Q: The target is phosphoribosylglycinamide formyltransferase from Microbacteriaceae.

Target sequence: MDHPELFEPDDPFVARMRAICLRFPEAVEVSAWGRPTFRAGKKVFALAGSGLARPYSLVFKPDPDEARAFHEDPRFFVPKYWGASGWLGIDIDPAAPDSVWKEVAELIETSYRQVALKRQLAVLDEVM

Starting minibinder: PSIFMRELLQIIKYYDPLLYLAVMNVIYDQDRKLRGDDDDNVDESPVSDPEIIAIILHIIYSQ

This is the structural model for those sequences.
């Protein structure tokens, strides 16, 4: 079964996601059935889109200490399947201002830090 | 995992890639726990067939 591409190759939403995600150590983009995924080697740390119904969303692993507050914020939702592992989704206006994208970048970093291998975190912390 | 389990995972990948990605991420977590190392082993995962089945069922029935 072929899955339609979720995004055009030059979609501005995906471009913003790439600009954030691909700066992490060993980060790679792997397209999975029309959906960009960003991996710290093998493990996904960010998904662009939570299925066809929510194409402009980020699926990420939140800090467990912040997760309860996020559940009360209407921008966040429990994504199909990934919710079972404590992942959250957030709807993002593709035309959102830079302040929203700064928040998104912080969420993505939190997710990366929980997914990444020790050697990957060491590289990240060395520069920061 | 067995040849049968690898084929089942490929069937899931084809029909429900979102499920496949979620399952694989949990398998990689379990792989790290069982090995206790910070590196990938591309040839063989220690995660067993019953463990993979449990992961799949947990994800599906937690909806």
């Amino acid at each position: 079964m072929d899955h339609p591409e979720l995004f055009e190759p030059d979609d501005p939403f995906v471009a913003r996601m790439r600009a954030i995600c691909l700066r992490f150590p060993e980060a790679v983009e792997v397209s999975a059935w029309g959906r960009p995924t960003f991996r710290a080697g093998k493990k996904v740390f960010a998904l662009a889109g939570s299925g066809l119904a929510r194409p402009y969303s980020l699926v990420f692993k939140p800090d467990p200490d912040e997760a309860r507050a996020f559940h009360e914020d209407p921008r966040f939702f429990v994504p199909k399947y990934w919710g079972a592992s404590g992942w959250l989704g957030i709807d993002i206006d593709p035309a959102a201002p830079d302040s929203v994208w700064k928040e998104v970048a912080e969420l993505i970093e939190t997710s990366y830090r929980q997914v990444a291998l020790k050697r990957q975190l060491a590289v990240l912390d060395e520069v920061m | 995992p067995s040849i049968f389990m690898r084929e089942l995972l490929q069937i899931i990948k084809y029909y429900d890639p979102l499920l496949y990605l979620a399952v694989m991420n949990v398998i990689y977590d379990q792989d790290r726990k069982l090995r206790g190392d910070d590196d990938d082993n591309v040839d063989e995962s220690p995660v067993s067939d019953p463990e993979i089945i449990a992961i799949i069922l947990h994800i599906i029935y937690s909806q």

All structures and binding effects here come from computed models of the complex, not from measurement.

I need a binder predicted to be at least as good as the starting design. Does the Asn25Ile mutant clear that bar?

A: No, it falls far short, with no reliable predicted binding mode. Asn25, in the binder's second helix, rests against the target's Lys43, Val44 and Trp82 and hydrogen-bonds to the Val44 backbone. Isoleucine's branched hydrocarbon side chain cannot make such a bond, which probably explains the loss.

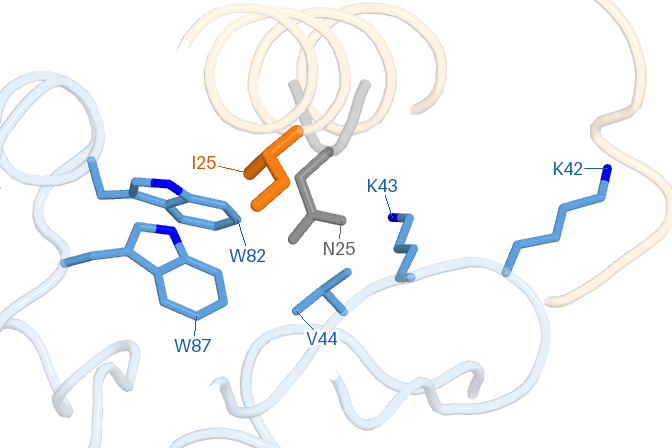
Asn25Ile near the target's Lys43, Val44 and Trp82, with the old side chain gray, the new one orange and target residues blue. Here and below, any dashes link polar atoms that lie close in one sampled model; the text counts only contacts that most of the models share.

Q: Ser62Asn would impair predicted recognition of the target. True?

A: Not true; predicted recognition stays about steady. Near the binder's C-terminus, either small polar residue lies against the target's Ala84. The binder's Lys13 and Tyr20 lose contact with the target's Trp33, at no evident cost. The starting design remains the current lead.

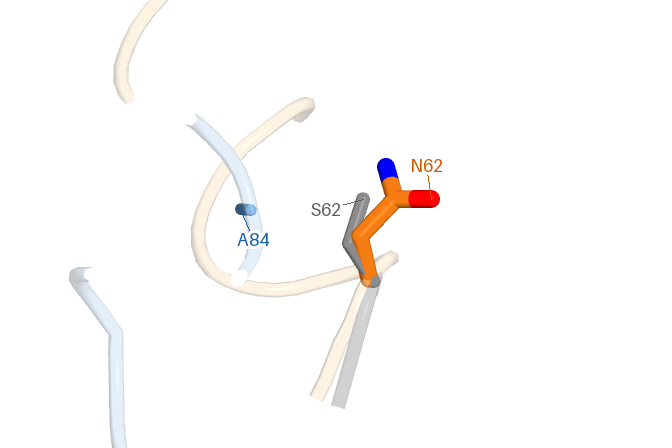
Ser62Asn beside the target's Ala84.

Q: Would the Pro17Lys mutant be expected to lose grip on the target?

A: Yes, its predicted grip loosens. Pro17 opens the second helix and touches the target's His3 and Trp33. Lysine keeps only Trp33, and the binder's Arg32 loses its hydrogen bond to the target's Val115 backbone. A compact, rigid ring may suit this helix start better than a flexible, charged chain.

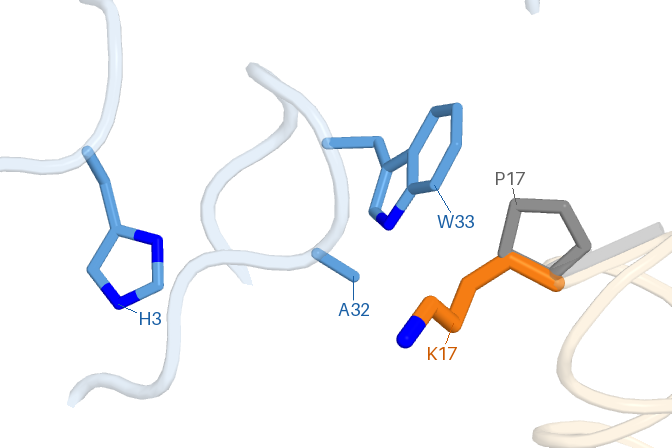
Pro17Lys near the target's His3, Ala32 and Trp33.

Q: Is Val26Ile + Asp29Glu predicted to be at least as good as the current lead?

A: No, it falls short in the model. Both changes lengthen second-helix side chains by one carbon. Position 26 still only grazes the target's Ser85, and position 29 keeps its salt bridge to the target's Lys43. In the binder's long loop, Asp37 gains a salt bridge to the target's Lys118, while Asp40 leaves the target's Lys42. These contacts don't clearly explain the decline, and neither change can be singled out.

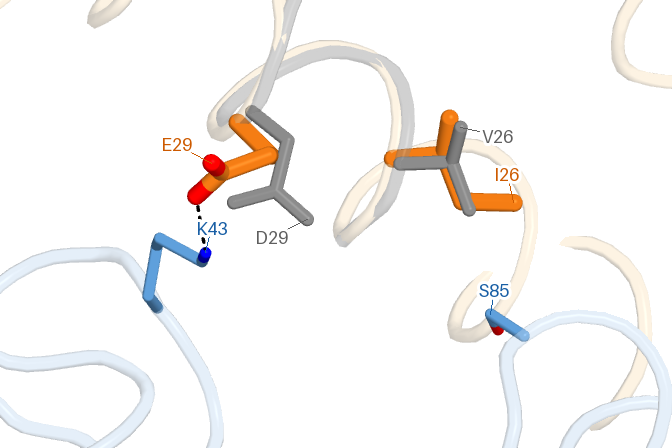
Val26Ile + Asp29Glu with the target's Ser85 and Lys43.

Q: Leu21Asn + Asp39Ser would harm predicted recognition. True?

A: Not true; predicted recognition improves, and this mutant becomes the current lead. Leu21, in the second helix, lay against the target's Ala32 and Trp82. Asparagine keeps Trp82 and adds a hydrogen bond to the target's Arg39, whose charged tip suits an amide oxygen. In the binder's loop, Asp39 had no persistent contact, and serine just brushes the target's Leu117. The binder's Ala22 and Gln63 lose contact with the target's Tyr81. The new bond is a plausible source of the gain, but the changes came together.

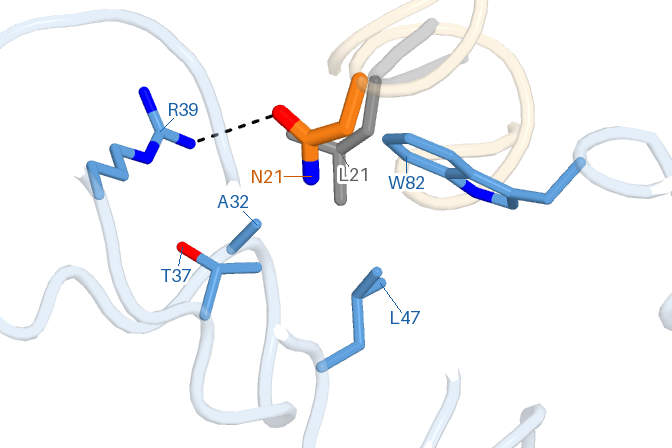
Leu21Asn among the target's Ala32, Thr37, Arg39, Leu47 and Trp82.

Q: Would Val42Ile + Glu44Pro loosen the modelled grip?

A: Yes, drastically; no trustworthy complex is predicted. Both positions lie in the binder's long loop, and neither had a lasting target contact. The damage may be indirect: proline restricts the backbone and could reshape the loop, though this pair alone cannot assign the blame.

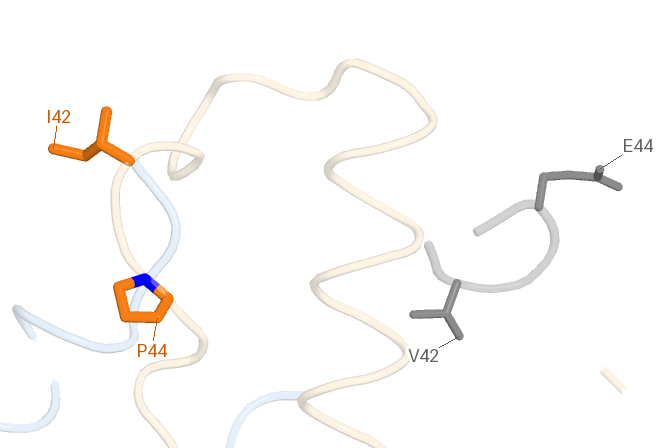
Val42Ile + Glu44Pro laid onto the earlier design's pose, with no target residue close enough to draw.

Q: Does Arg32Gln meet the current lead's predicted standard?

A: Yes, it roughly matches it, but is not carried forward. Arg32, late in the second helix, sits close to the target's similarly charged Lys43, hydrogen-bonds to the target's Val115 backbone and touches its Leu117. Neutral glutamine keeps Leu117 and bonds to Lys43 instead of Val115. The binder's Asp38 lets go of the target's Lys118, while its Tyr14 and Tyr15 gain contacts with the target's Met1. Gains and losses seem to cancel.

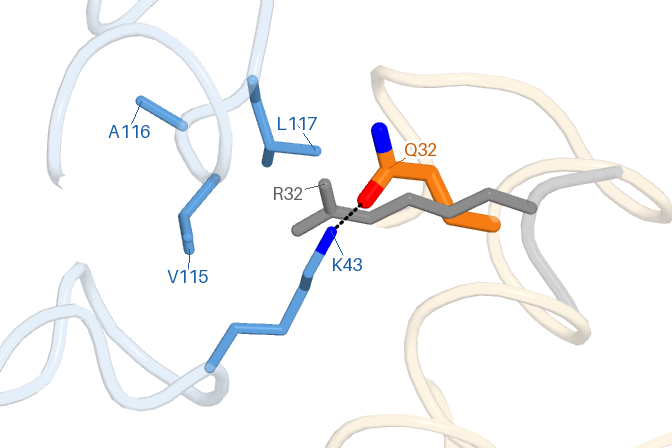
Arg32Gln near the target's Lys43, Val115 and Leu117.

Q: Val42Ile alone would impair predicted recognition. True?

A: Not true; predicted recognition holds about level, and the current lead stays. Neither valine nor isoleucine at this loop position holds a target contact, although the binder's Tyr15 picks up the target's Met1. This points to Glu44Pro as the likely problem in the earlier pair.

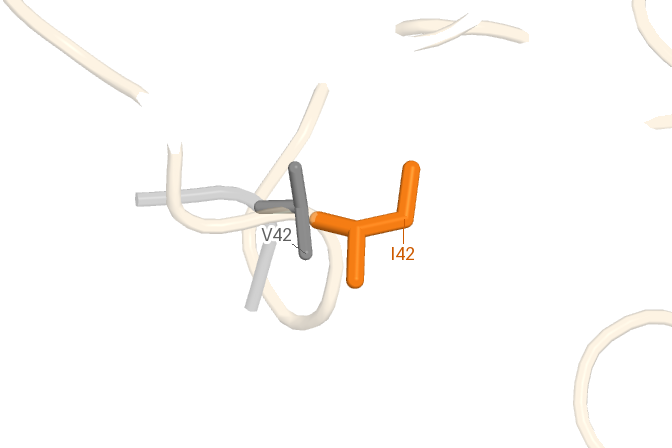
Val42Ile, with no target residue close enough to draw.

Q: Would Ser62Asn, now made in the current lead, be expected to lose grip?

A: No, its predicted grip stays about the same. Serine lay against the target's Ala84, and asparagine only skims it. This terminal contact seems to matter little, and Ser62 is kept.

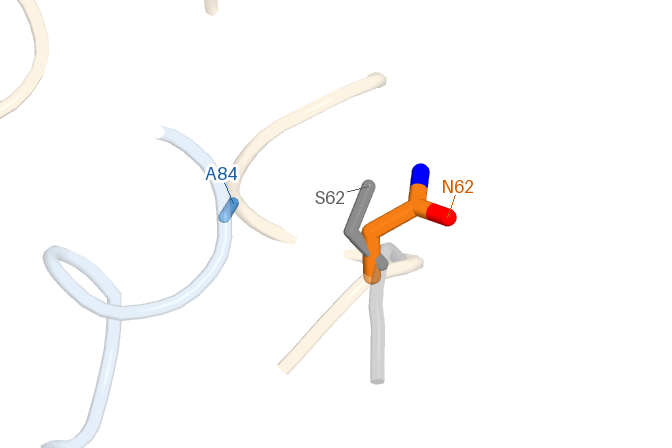
Ser62Asn next to the target's Ala84.

Q: I need something predicted to match the current lead at least. Does Tyr15Phe manage that?

A: Yes, and it surpasses it in the model, becoming the current lead. Tyr15, at the end of the first helix, only grazed the target's His3. Phenylalanine settles against the target's Met1, and the binder's Tyr14 gains contact with the target's Trp33. Tyrosine also reached Met1 in some mutants without a gain, so the inference is that a ring without the hydroxyl suits this nonpolar neighbor better.

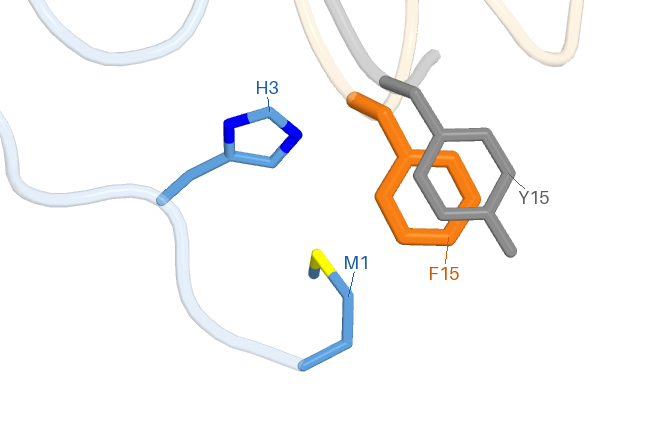
Tyr15Phe near the target's Met1 and His3.

Q: Asn25Gln would impair predicted recognition. True?

A: True, predicted recognition suffers. Glutamine keeps the contacts with the target's Lys43, Val44 and Trp82, including the backbone hydrogen bond, and also reaches its Trp87. However, the binder's Asn21 loses contact with Trp82. Together with the isoleucine result, this suggests the site needs both an amide and the right length.

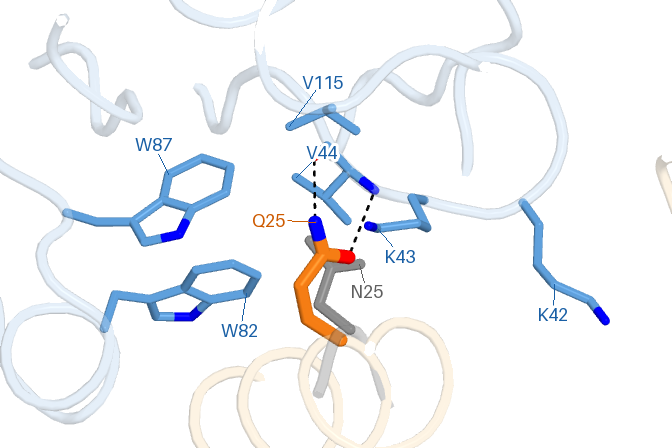
Asn25Gln among the target's Lys43, Val44, Trp82 and Trp87.

Q: Would Asn21Leu + Asn25Gln lose grip in the model?

A: Yes, its predicted grip loosens greatly. Gln25 makes the same contacts as before. Leu21 lies against the target's Ala32 and Trp82 but gives up the hydrogen bond to its Arg39, and the binder's Tyr14 leaves the target's Trp33. The drop exceeds that of Asn25Gln alone, which supports a real contribution from Asn21.

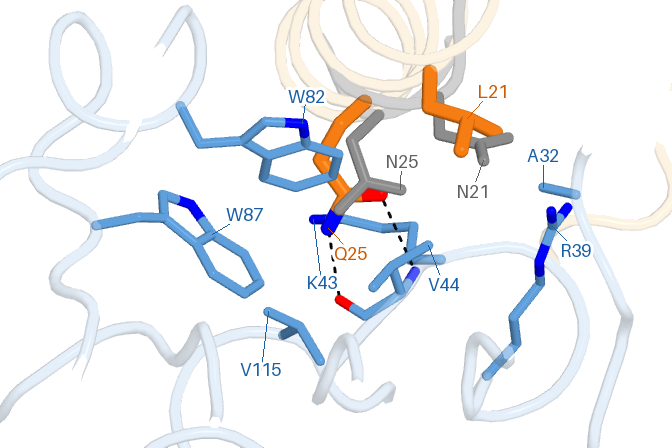
Asn21Leu + Asn25Gln near the target's Ala32, Arg39, Val44 and Trp82.

Q: Is Asn25Gln + Ser62Asn predicted to reach the current lead's level?

A: No, its predicted binding is weaker. Gln25 again extends to the target's Trp87, Asn62 rests on the target's Ala84, and the binder's His58 gains a hydrogen bond to the Ala84 backbone. Since Ser62Asn was neutral on earlier designs, the longer amide at 25 is the likely cause, despite the extra contacts.

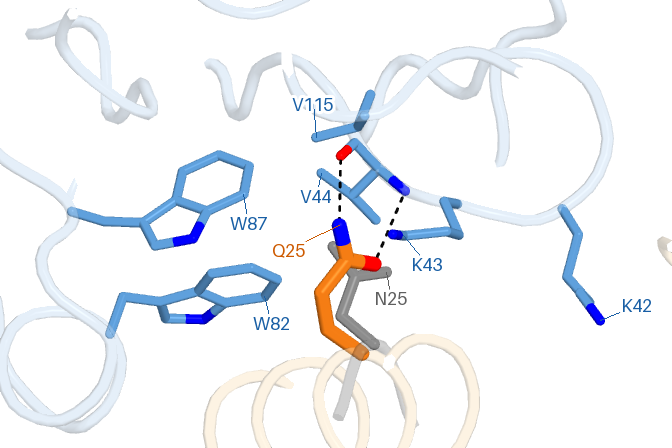
Asn25Gln with the target's Lys43, Val44, Trp82 and Trp87.

Q: Asn21Leu + Val42Ile would damage predicted recognition. True?

A: True, predicted recognition is badly impaired. Leu21 keeps the target's Trp82 but cannot bond to its Arg39, and Ile42 loses valine's faint touch on the target's Lys42. The binder's Leu18 also loses a backbone hydrogen bond with Trp82, and new contacts, including a salt bridge from the binder's Asp38 to the target's Arg119, don't compensate. Val42Ile was harmless earlier, so losing Asn21 probably does the damage.

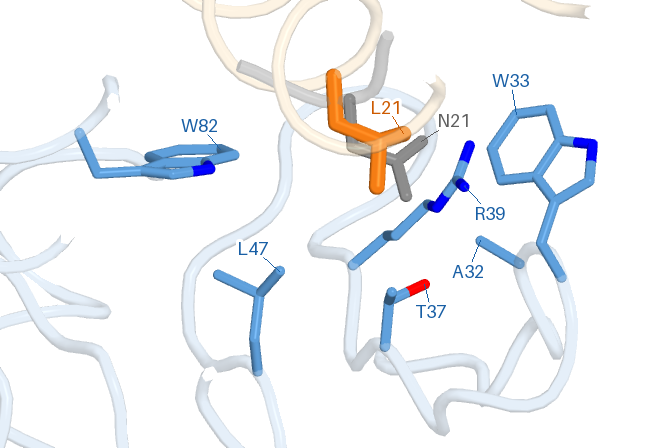
Asn21Leu near the target's Trp33, Arg39 and Trp82.

Q: Would Asp38Tyr + Ser39Ile be expected to weaken the grip?

A: Yes, severely; the model cannot place this binder with confidence. In the binder's loop, Asp38 lay against the target's Leu117 and Lys118 and hydrogen-bonded to the Lys118 backbone, while Ser39 brushed Leu117. Two bulkier, more hydrophobic residues may not fit this turn, but their effects can't be separated.

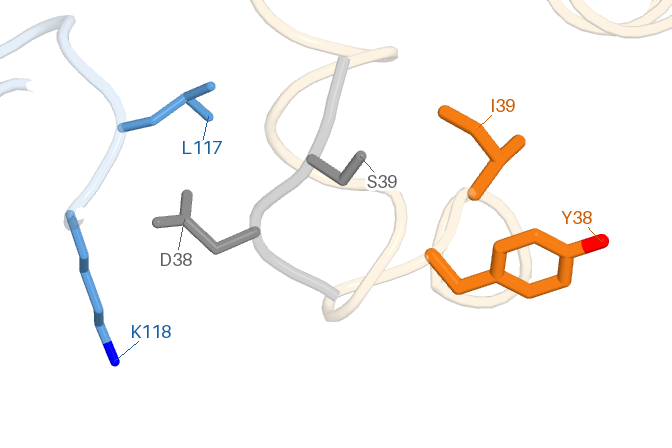
Asp38Tyr + Ser39Ile laid onto the earlier design's pose, beside the target's Leu117 and Lys118.

Q: Does Leu19Ala + Asp38Lys clear the predicted bar set by the current lead?

A: No, it falls far below, with no dependable predicted complex. Leu19, in the second helix, lay against the target's Tyr81, and alanine offers that ring much less surface. Lys38 would put a positive charge beside the target's Lys118. Either change, or both, could be responsible.

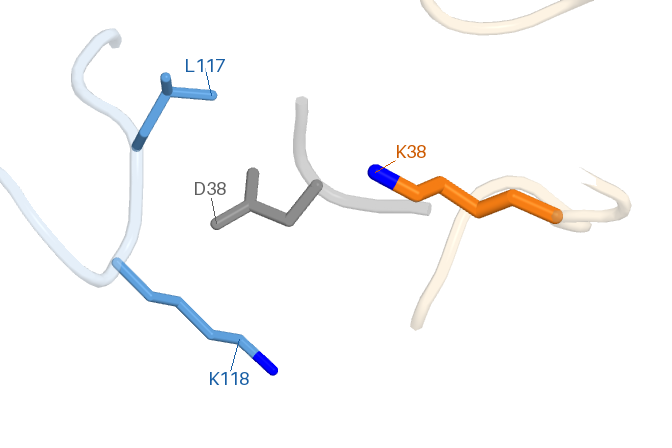
Asp38Lys laid onto the earlier design's pose, beside the target's Leu117 and Lys118.

Q: Arg32Gln, now in the lead carrying Phe15, would impair predicted recognition. True?

A: True, predicted recognition declines this time. Glutamine again trades the bond to the target's Val115 for one to its Lys43. The binder's Asp38 loses the target's Leu117 and the Lys118 backbone bond, and its Asp40 loses the target's Lys42, with no gain at the target's Met1 to offset them. Arg32 may help hold the loop in place, since Asp38 slips in both glutamine mutants.

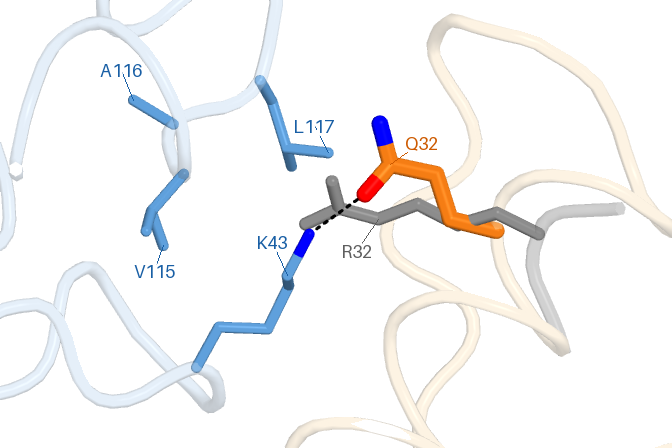
Arg32Gln beside the target's Lys43, Val115 and Leu117.

Q: Would the Ile3Glu mutant lose grip in the predictions?

A: Yes, its predicted grip is much looser. Neither residue at this first-helix position has a stable target contact, and the only contact lost is between the binder's Tyr14 and the target's Trp33. That hardly explains so large a drop; a charge replacing a hydrophobic side chain may disturb the binder's own fold.

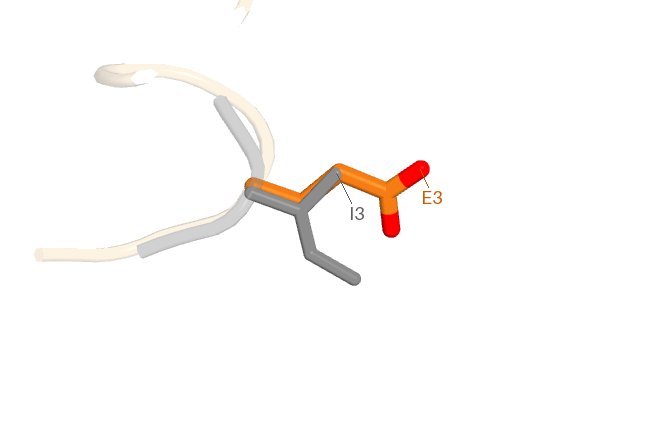
Ile3Glu, with the old binder laid onto the new pose and no target residue close enough to draw.

Q: Is Lys13His + Asn21Tyr predicted to do at least as well as the current lead?

A: No, it does far worse, and no credible binding mode emerges. Lys13, in the first helix, made only glancing contact with the target's Trp33, whereas Asn21 bonded to the target's Arg39 and touched its Trp82. Tyrosine may be too large there, though the histidine could contribute.

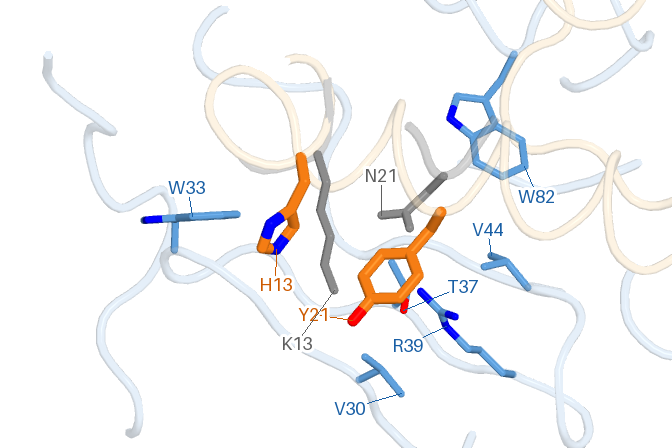
Lys13His + Asn21Tyr laid onto the earlier design's pose, near the target's Trp33, Arg39 and Trp82.

Q: Which design comes out best overall?

A: The one carrying Tyr15Phe + Leu21Asn + Asp39Ser. Its predicted binding is far better than the starting design's, and its interface is modelled with confidence.

Final sequence: PSIFMRELLQIIKYFDPLLYNAVMNVIYDQDRKLRGDDSDNVDESPVSDPEIIAIILHIIYSQ

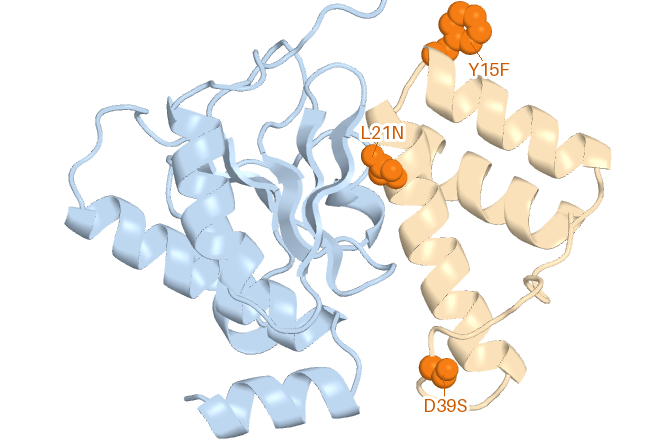
The whole final complex, with the target pale blue, the binder pale orange and the side chains that differ from the start as orange spheres.

Q: What does this target want from a binder?

A: The predictions favor an interface built around the binder's second helix, with short amides at 21 and 25. Asn21 bonds to the target's Arg39, Asn25 bonds to its Val44 backbone, and both touch its Trp82. The binder's Asp16, Leu18, Leu19 and Ala22 cover the target's Tyr81 and Trp82, and its Asp29 pairs with the target's Lys43, though none of these was changed alone.

On one flank, the models favor aromatic Tyr14 and Phe15 and compact Pro17 against the target's Met1 and Trp33. On the other, they favor Arg32 and a small acidic Asp38 along the target's Val115, Leu117 and Lys118. Binder positions 42 and 62 tolerate the conservative changes tried.

The predictions argue against hydrophobic or longer side chains at binder positions 21 and 25, lysine at 17 and glutamate at 3. Less certainly, because the changes came in pairs, they disfavor proline at 44, bulk at 38 and 39, positive charge at 38 and a trimmed Leu19.